A binder for this site on bacterial thioredoxin had to cover a patch built largely from loops, where exposed nonpolar side chains lie among backbone polar groups and charged residues. Burying such a surface means shielding its greasy parts from water without stranding the polar ones. An 83-residue helical minibinder was mutated against it in a series of trials, each compared with the best design so far, called the reference. All structures and effects on binding were computed, and none was tested by experiment.

Target sequence: MIIELTKENFDREVLDARIPAMVDFWAAWCGPCRMIMSIIDELSVEYEGRVKIGKLNVDENRDIAIKYEIMSIPTLKFFKEGKVVDEIVGLVSKDVLKKKLEGMIGV

Starting binder: GPLTKAEKAAQAARYIEKAKELLRRLAKGEDEEKVKKEAEKLVKKFEEEARGDEESEHFADFFRRNFFELLELLIKKLEEARR

Predicted starting complex, target first:
Amino acid sequence: MIIELTKENFDREVLDARIPAMVDFWAAWCGPCRMIMSIIDELSVEYEGRVKIGKLNVDENRDIAIKYEIMSIPTLKFFKEGKVVDEIVGLVSKDVLKKKLEGMIGV
Amino acid sequence: GPLTKAEKAAQAARYIEKAKELLRRLAKGEDEEKVKKEAEKLVKKFEEEARGDEESEHFADFFRRNFFELLELLIKKLEEARR
């Protein structure tokens, strides 16, 4: 299931997570964000229990977007043990995302 | 003709890369006024390229807002470190 992240739950859901996390930074005006969201929906089912998958609206959670230095969207940030370990800016295929997720799990 | 979504994304990515380089130069001690001048020039160029396309203008506005805020936060951190 995709977690809706806000400044109120970000630390608990992402930084304190016991499994790796991927965060999708998006906004309603962003066409490419909608394209990648369908891929993320599929991955949330495939990786349930192995990767936490969340989304964060950058217009509603500006402080978090600035903290993670978001200057363009979509941006995916990958977290392990409370730290950013990878990022992807822009459009990406499902295959690329799966490789990133498998790399996080395989350690 | 107008740029495709893929071409617009590549344009945006290029501006992000240049913005990251300006932030790195400032962090390494380059003159604040010089970096600010280059940052404004970079943002204005993005805005000019985005003019006339609503989605592109949103990307440019987001870039201006967040890049300048990151720049100001870095300047503040550097000033505090010198105290």

The starting binder met the target through helices 1 and 3. On helix 3, Phe59 and Phe62 lay against the target's Trp29 and Ile73, while Asn66 and Glu69 made polar contacts with its Arg62. Residues from both helices surrounded target Met71. Mutations below always refer to the binder.

Leu70Ile, on helix 3, ranked better and became the reference. Both side chains packed against the target's Ile66, Glu69 and Met71, so the contacts did not explain the gain. Isoleucine is as nonpolar as leucine but branches closer to the backbone, which may have suited the space.

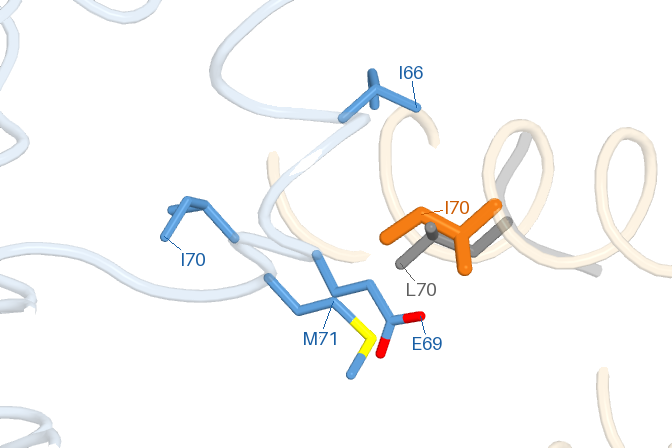
Leu70Ile beside target Ile66, Glu69, Ile70 and Met71, with the old side chain in gray, the new one in orange and target residues in blue. These views use one predicted model apiece and draw its polar contacts as dashes; the text counts only contacts that most of the models share.

Glu55Lys left the ranking about the same and was not kept. The helix 3 glutamate had hydrogen-bonded to the backbone of target Gly31, whereas lysine found no lasting partner. That bond apparently contributed little, perhaps because water could replace it.

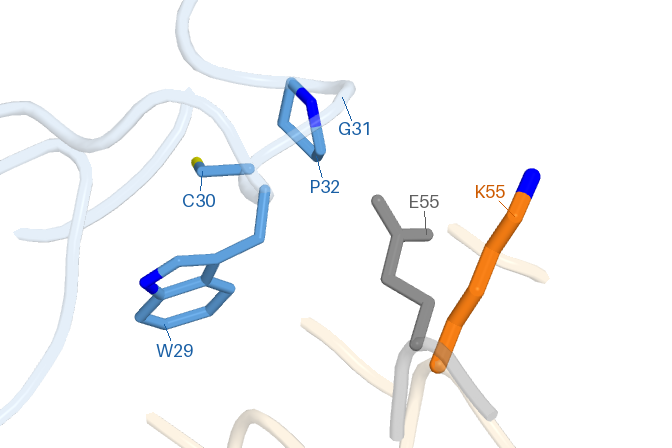
Glu55Lys near target Trp29, Cys30, Gly31 and Pro32.

Lys5Glu/His58Arg ranked better, and both mutations were carried forward. Near the start of helix 1, Lys5 had touched target Leu91, while Glu5 lay against Gly31, Pro32 and Met35 instead. On helix 3, arginine rested on target Trp29 as histidine had. The change of partners was thus at position 5, but this trial alone could not divide the credit.

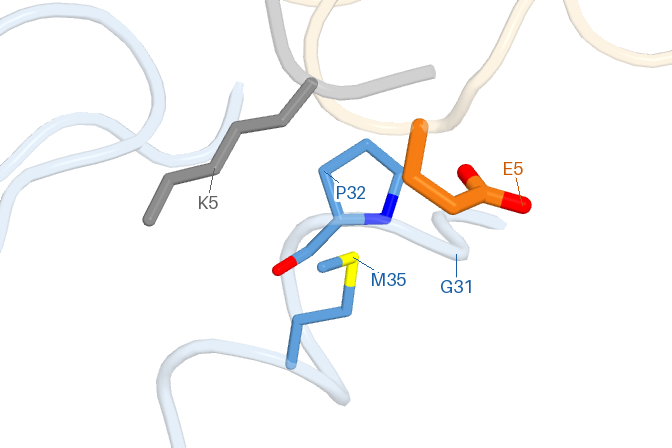
Lys5Glu with target Gly31, Pro32 and Met35, the old binder overlaid on the new pose.

With Glu69Trp, the design ranked far worse. The helix 3 glutamate had formed a salt bridge with target Arg62 and touched Ile66. Tryptophan packed against both without the charge pairing, and binder Asn66 also lost its hydrogen bond to that arginine. The bulky ring may have disturbed the polar arrangement around it.

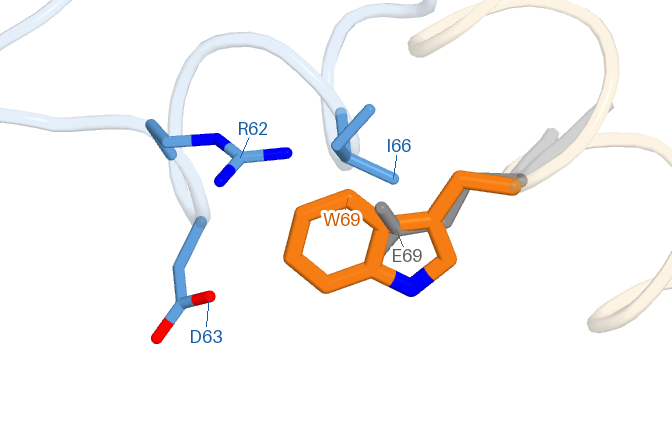
Glu69Trp beside target Arg62, Asp63 and Ile66.

Ala19Val ranked worse. This helix 1 position touched target Met71 before and after, so the extra carbons won no new partner. Valine may have crowded the methionine, and it is also less favorable in a helix than alanine.

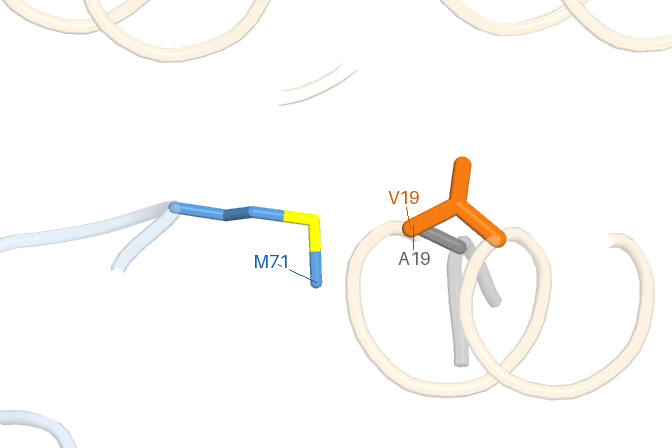
Ala19Val next to target Met71.

Phe59Trp produced a design that ranked far worse. Phenylalanine had nestled among the target's Trp29, Cys30, Pro32 and Ile73. Tryptophan kept Trp29 and Pro32 and hydrogen-bonded to the Ile73 backbone, but the packing on Cys30 and Ile73 disappeared, as did binder Glu5's contact with Pro32. The new bond seemingly could not compensate for a poorer fit.

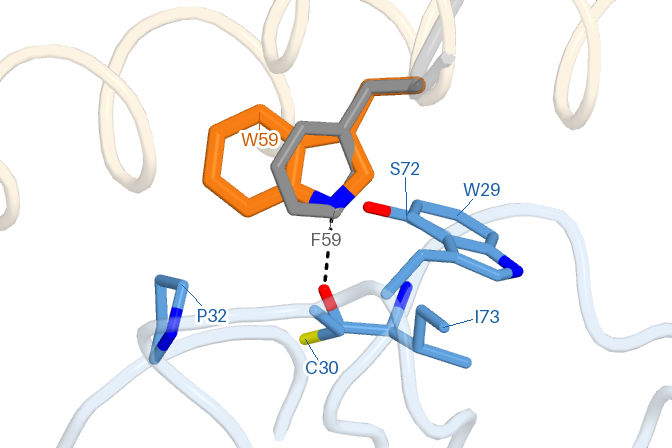
Phe59Trp among target Trp29, Cys30, Pro32, Ser72 and Ile73.

Phe67Leu made little difference to the ranking, and Phe67 stayed. Either residue reached target Met71 from helix 3, which suggested that a nonpolar side chain served here without needing to be aromatic.

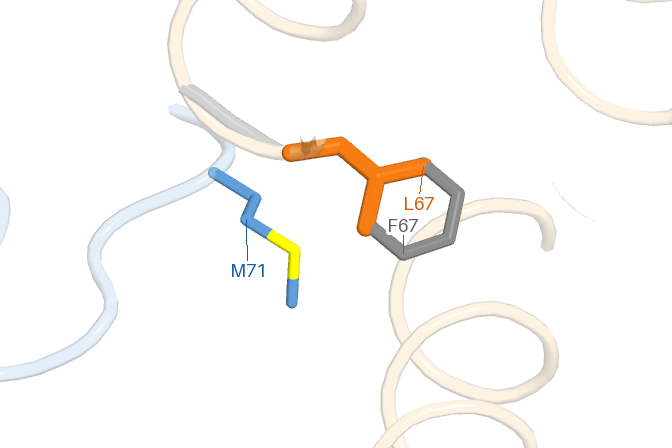
Phe67Leu next to target Met71.

Phe59Tyr/Phe67Asp ranked far worse. The variant could not be placed on the target with confidence, so its contacts were unknown. Tyrosine would add a hydroxyl to the mostly nonpolar recess by target Cys30, Pro32 and Ile73, and aspartate would put a charge where phenylalanine had covered Met71. Either could be costly, and the trial did not separate them.

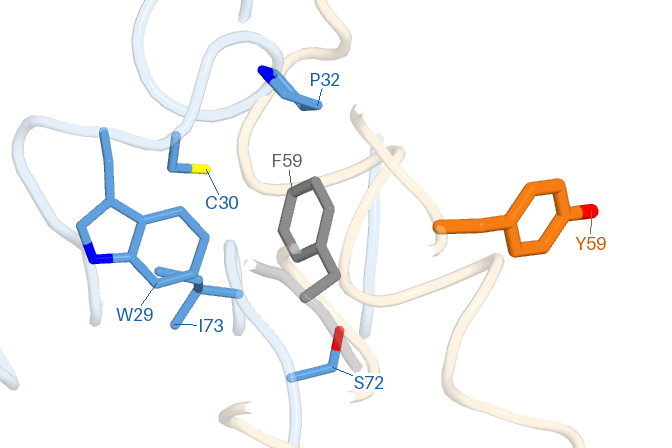
Phe59Tyr with target Trp29, Cys30, Pro32, Ser72 and Ile73, the variant superposed on the earlier design's pose.

After Phe62Trp, the design ranked far worse. Both rings touched the target's Trp29, Val58 and the stretch from Ile70 to Ile73, but contacts shifted elsewhere. Binder Lys20 gained Met71 and Phe59 gained Ser72, while Glu5 lost Met35, Ala19 lost Met71 and Phe59 lost Cys30. The larger ring probably fitted only by pushing the rest of the binder out of position.

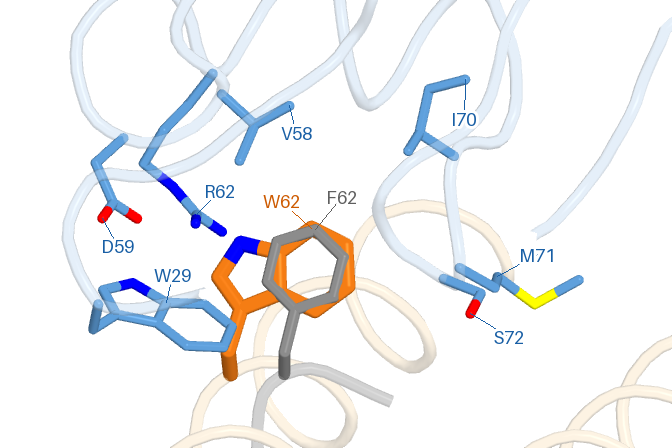
Phe62Trp among target Trp29, Val58, Asp59, Arg62, Ile70, Met71 and Ser72.

Ile16Ala ranked far better and gave the new reference. Isoleucine had packed on target Met71 and Ser72, and alanine retained only Met71. Elsewhere on helix 1, however, Ala9 now reached target Leu91 and Leu23 reached Met71. A plausible reading is that isoleucine had propped the helix away from the target, and that a methyl group let more of its length settle.

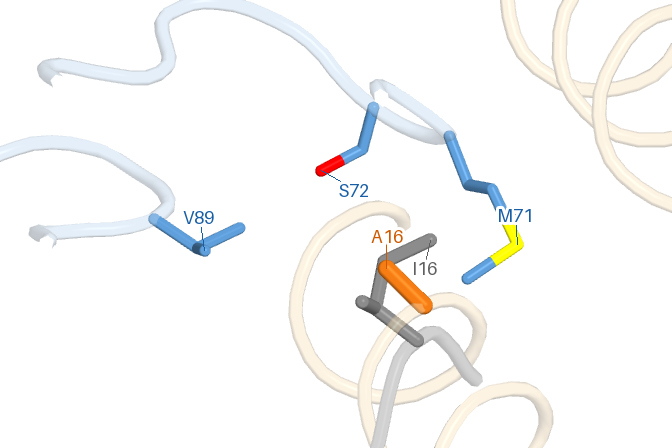
Ile16Ala near target Met71, Ser72 and Val89.

Asn66Trp ranked far worse. From helix 3, asparagine had hydrogen-bonded to target Arg62 and the backbone of target Ile70, while touching Ile66. Tryptophan packed on the target's Val58, Arg62, Ala65 and Ile66 but made neither bond. A small amide can both donate and accept hydrogen bonds, and added nonpolar surface appeared to be a poor substitute.

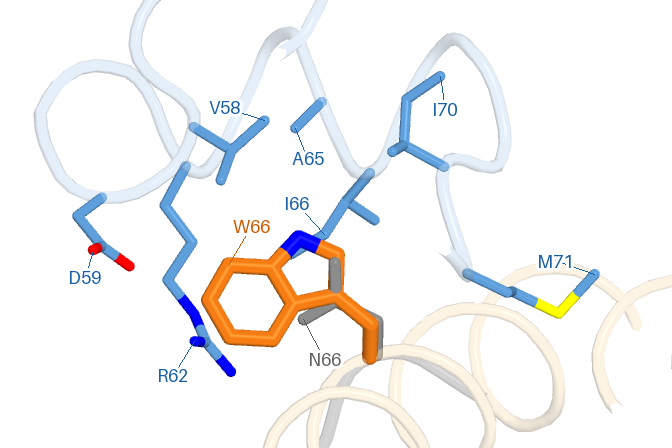
Asn66Trp among target Val58, Asp59, Arg62, Ala65, Ile66, Ile70 and Met71.

Arg58His ranked about level with the reference, which kept its arginine. Both residues have flat groups that can lie against an aromatic ring, and both touched target Trp29. Since this reversed half of the earlier pair, Lys5Glu was the likelier source of that gain, although position 16 had changed in between.

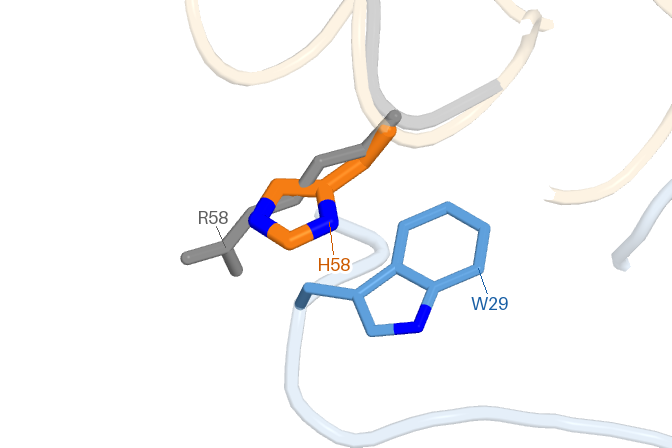
Arg58His against target Trp29.

Glu69Lys had no clear effect on the ranking and was set aside. Lysine kept the contact with target Ile66 and gave up the salt bridge to Arg62. Losing that bridge was therefore unlikely to explain the tryptophan result by itself. Bulk, or the accompanying loss of the binder's Asn66 hydrogen bond, was a better candidate.

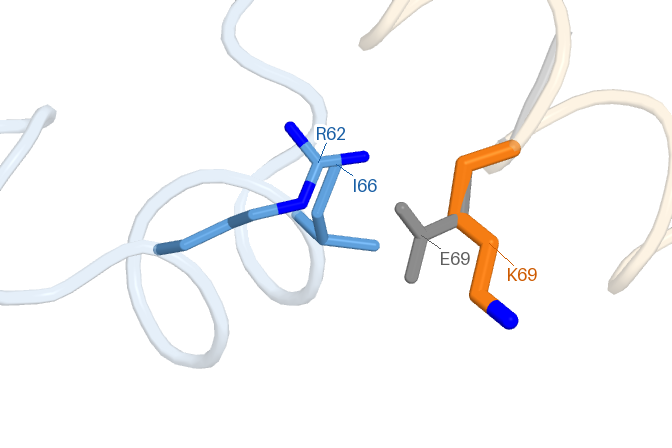
Glu69Lys beside target Arg62 and Ile66.

Ala19Met ranked worse. Methionine touched target Met71 as alanine had, and the neighboring binder Lys20 came into contact with it too. Because methionine is flexible and comfortable in helices, this result and the valine one together pointed to limited room at position 19.

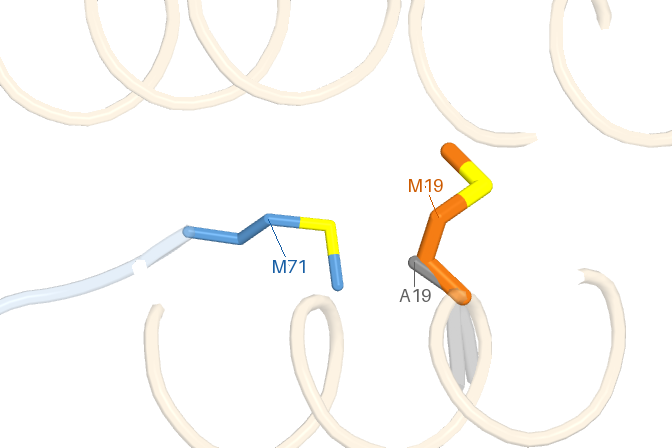
Ala19Met next to target Met71.

Lys20Arg left the ranking essentially unchanged, so lysine remained. Arginine preserved the salt bridge from helix 1 to target Glu87 and added packing on Met71, but also came near the positive charge of target Lys77. These effects may have cancelled.

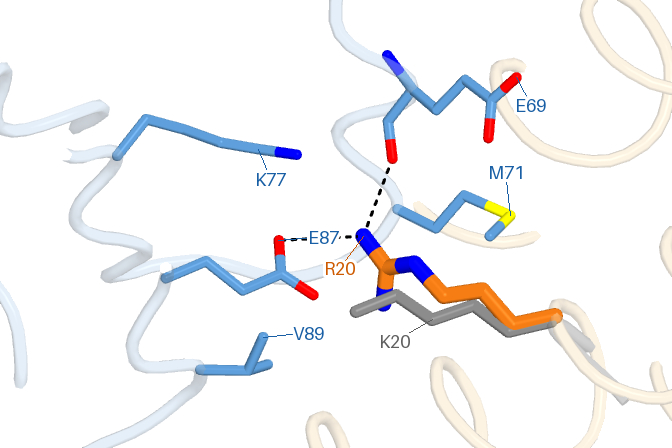
Lys20Arg among target Glu69, Met71, Lys77, Glu87 and Val89.

Ile70Asp ranked worse. Aspartate still touched the target's Glu69 and Met71 but no longer its Ile66, and binder Asn66 and Glu69 both lost their polar links to target Arg62. A short acidic side chain probably suited neither the nonpolar neighbors nor the nearby target glutamate, whereas leucine and isoleucine could cover this surface.

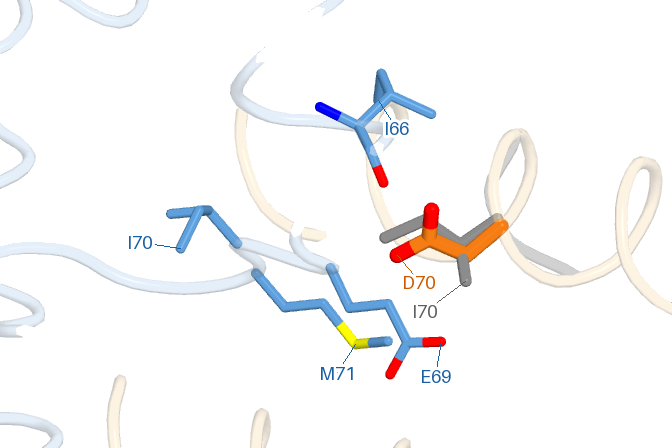
Ile70Asp beside target Ile66, Glu69, Ile70 and Met71.

Ala6Pro ranked much the same as the reference and was not adopted. Alanine had only grazed target Leu91, while proline packed on both Leu91 and Met35. Proline is often tolerated near the start of a helix, as it was here, but the added contact brought no evident benefit.

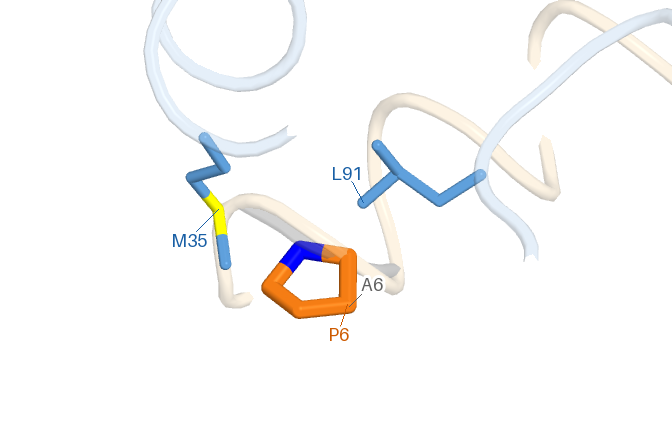
Ala6Pro near target Met35 and Leu91.

The best design overall carried Lys5Glu/Ile16Ala/His58Arg/Leu70Ile. It ranked far better than the starting binder, and its interface was predicted with confidence.

Final binder: GPLTEAEKAAQAARYAEKAKELLRRLAKGEDEEKVKKEAEKLVKKFEEEARGDEESERFADFFRRNFFEILELLIKKLEEARR

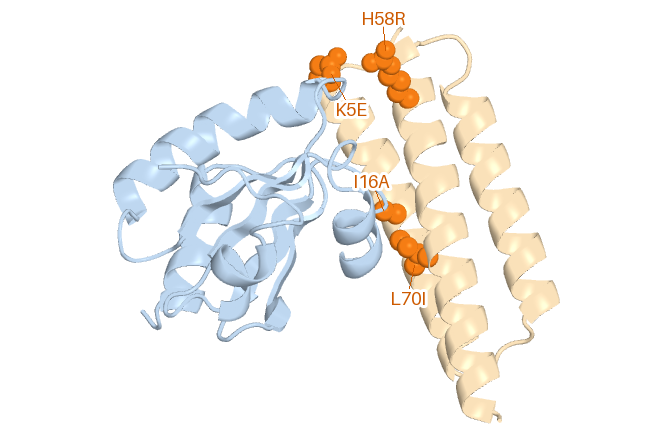
The whole final complex, with the target in pale blue, the binder in pale orange and side chains that differ from the start as orange spheres.

The predictions favored a binder whose helix 3 set two phenylalanines, at positions 59 and 62, into the surface around target Trp29 and Ile73, with no enlargement to tryptophan. Further along, they favored a small hydrogen-bonding residue, Asn66, facing target Arg62 and the backbone of target Ile70. Nonpolar side chains suited the area around target Met71: phenylalanine or leucine at binder position 67, and isoleucine rather than leucine or aspartate at 70.

On helix 1, the predictions favored alanine at 16 and 19, apparently so the helix could lie close over target Met71, and probably glutamate at 5. Lysine or arginine at 20 paired with target Glu87. Binder positions 6, 55 and 58 tolerated the alternatives tried, and 69 accepted either charge but not tryptophan. The main things to avoid were extra bulk where the surfaces already met closely, and trading the hydrogen bonds at position 66 for more packing.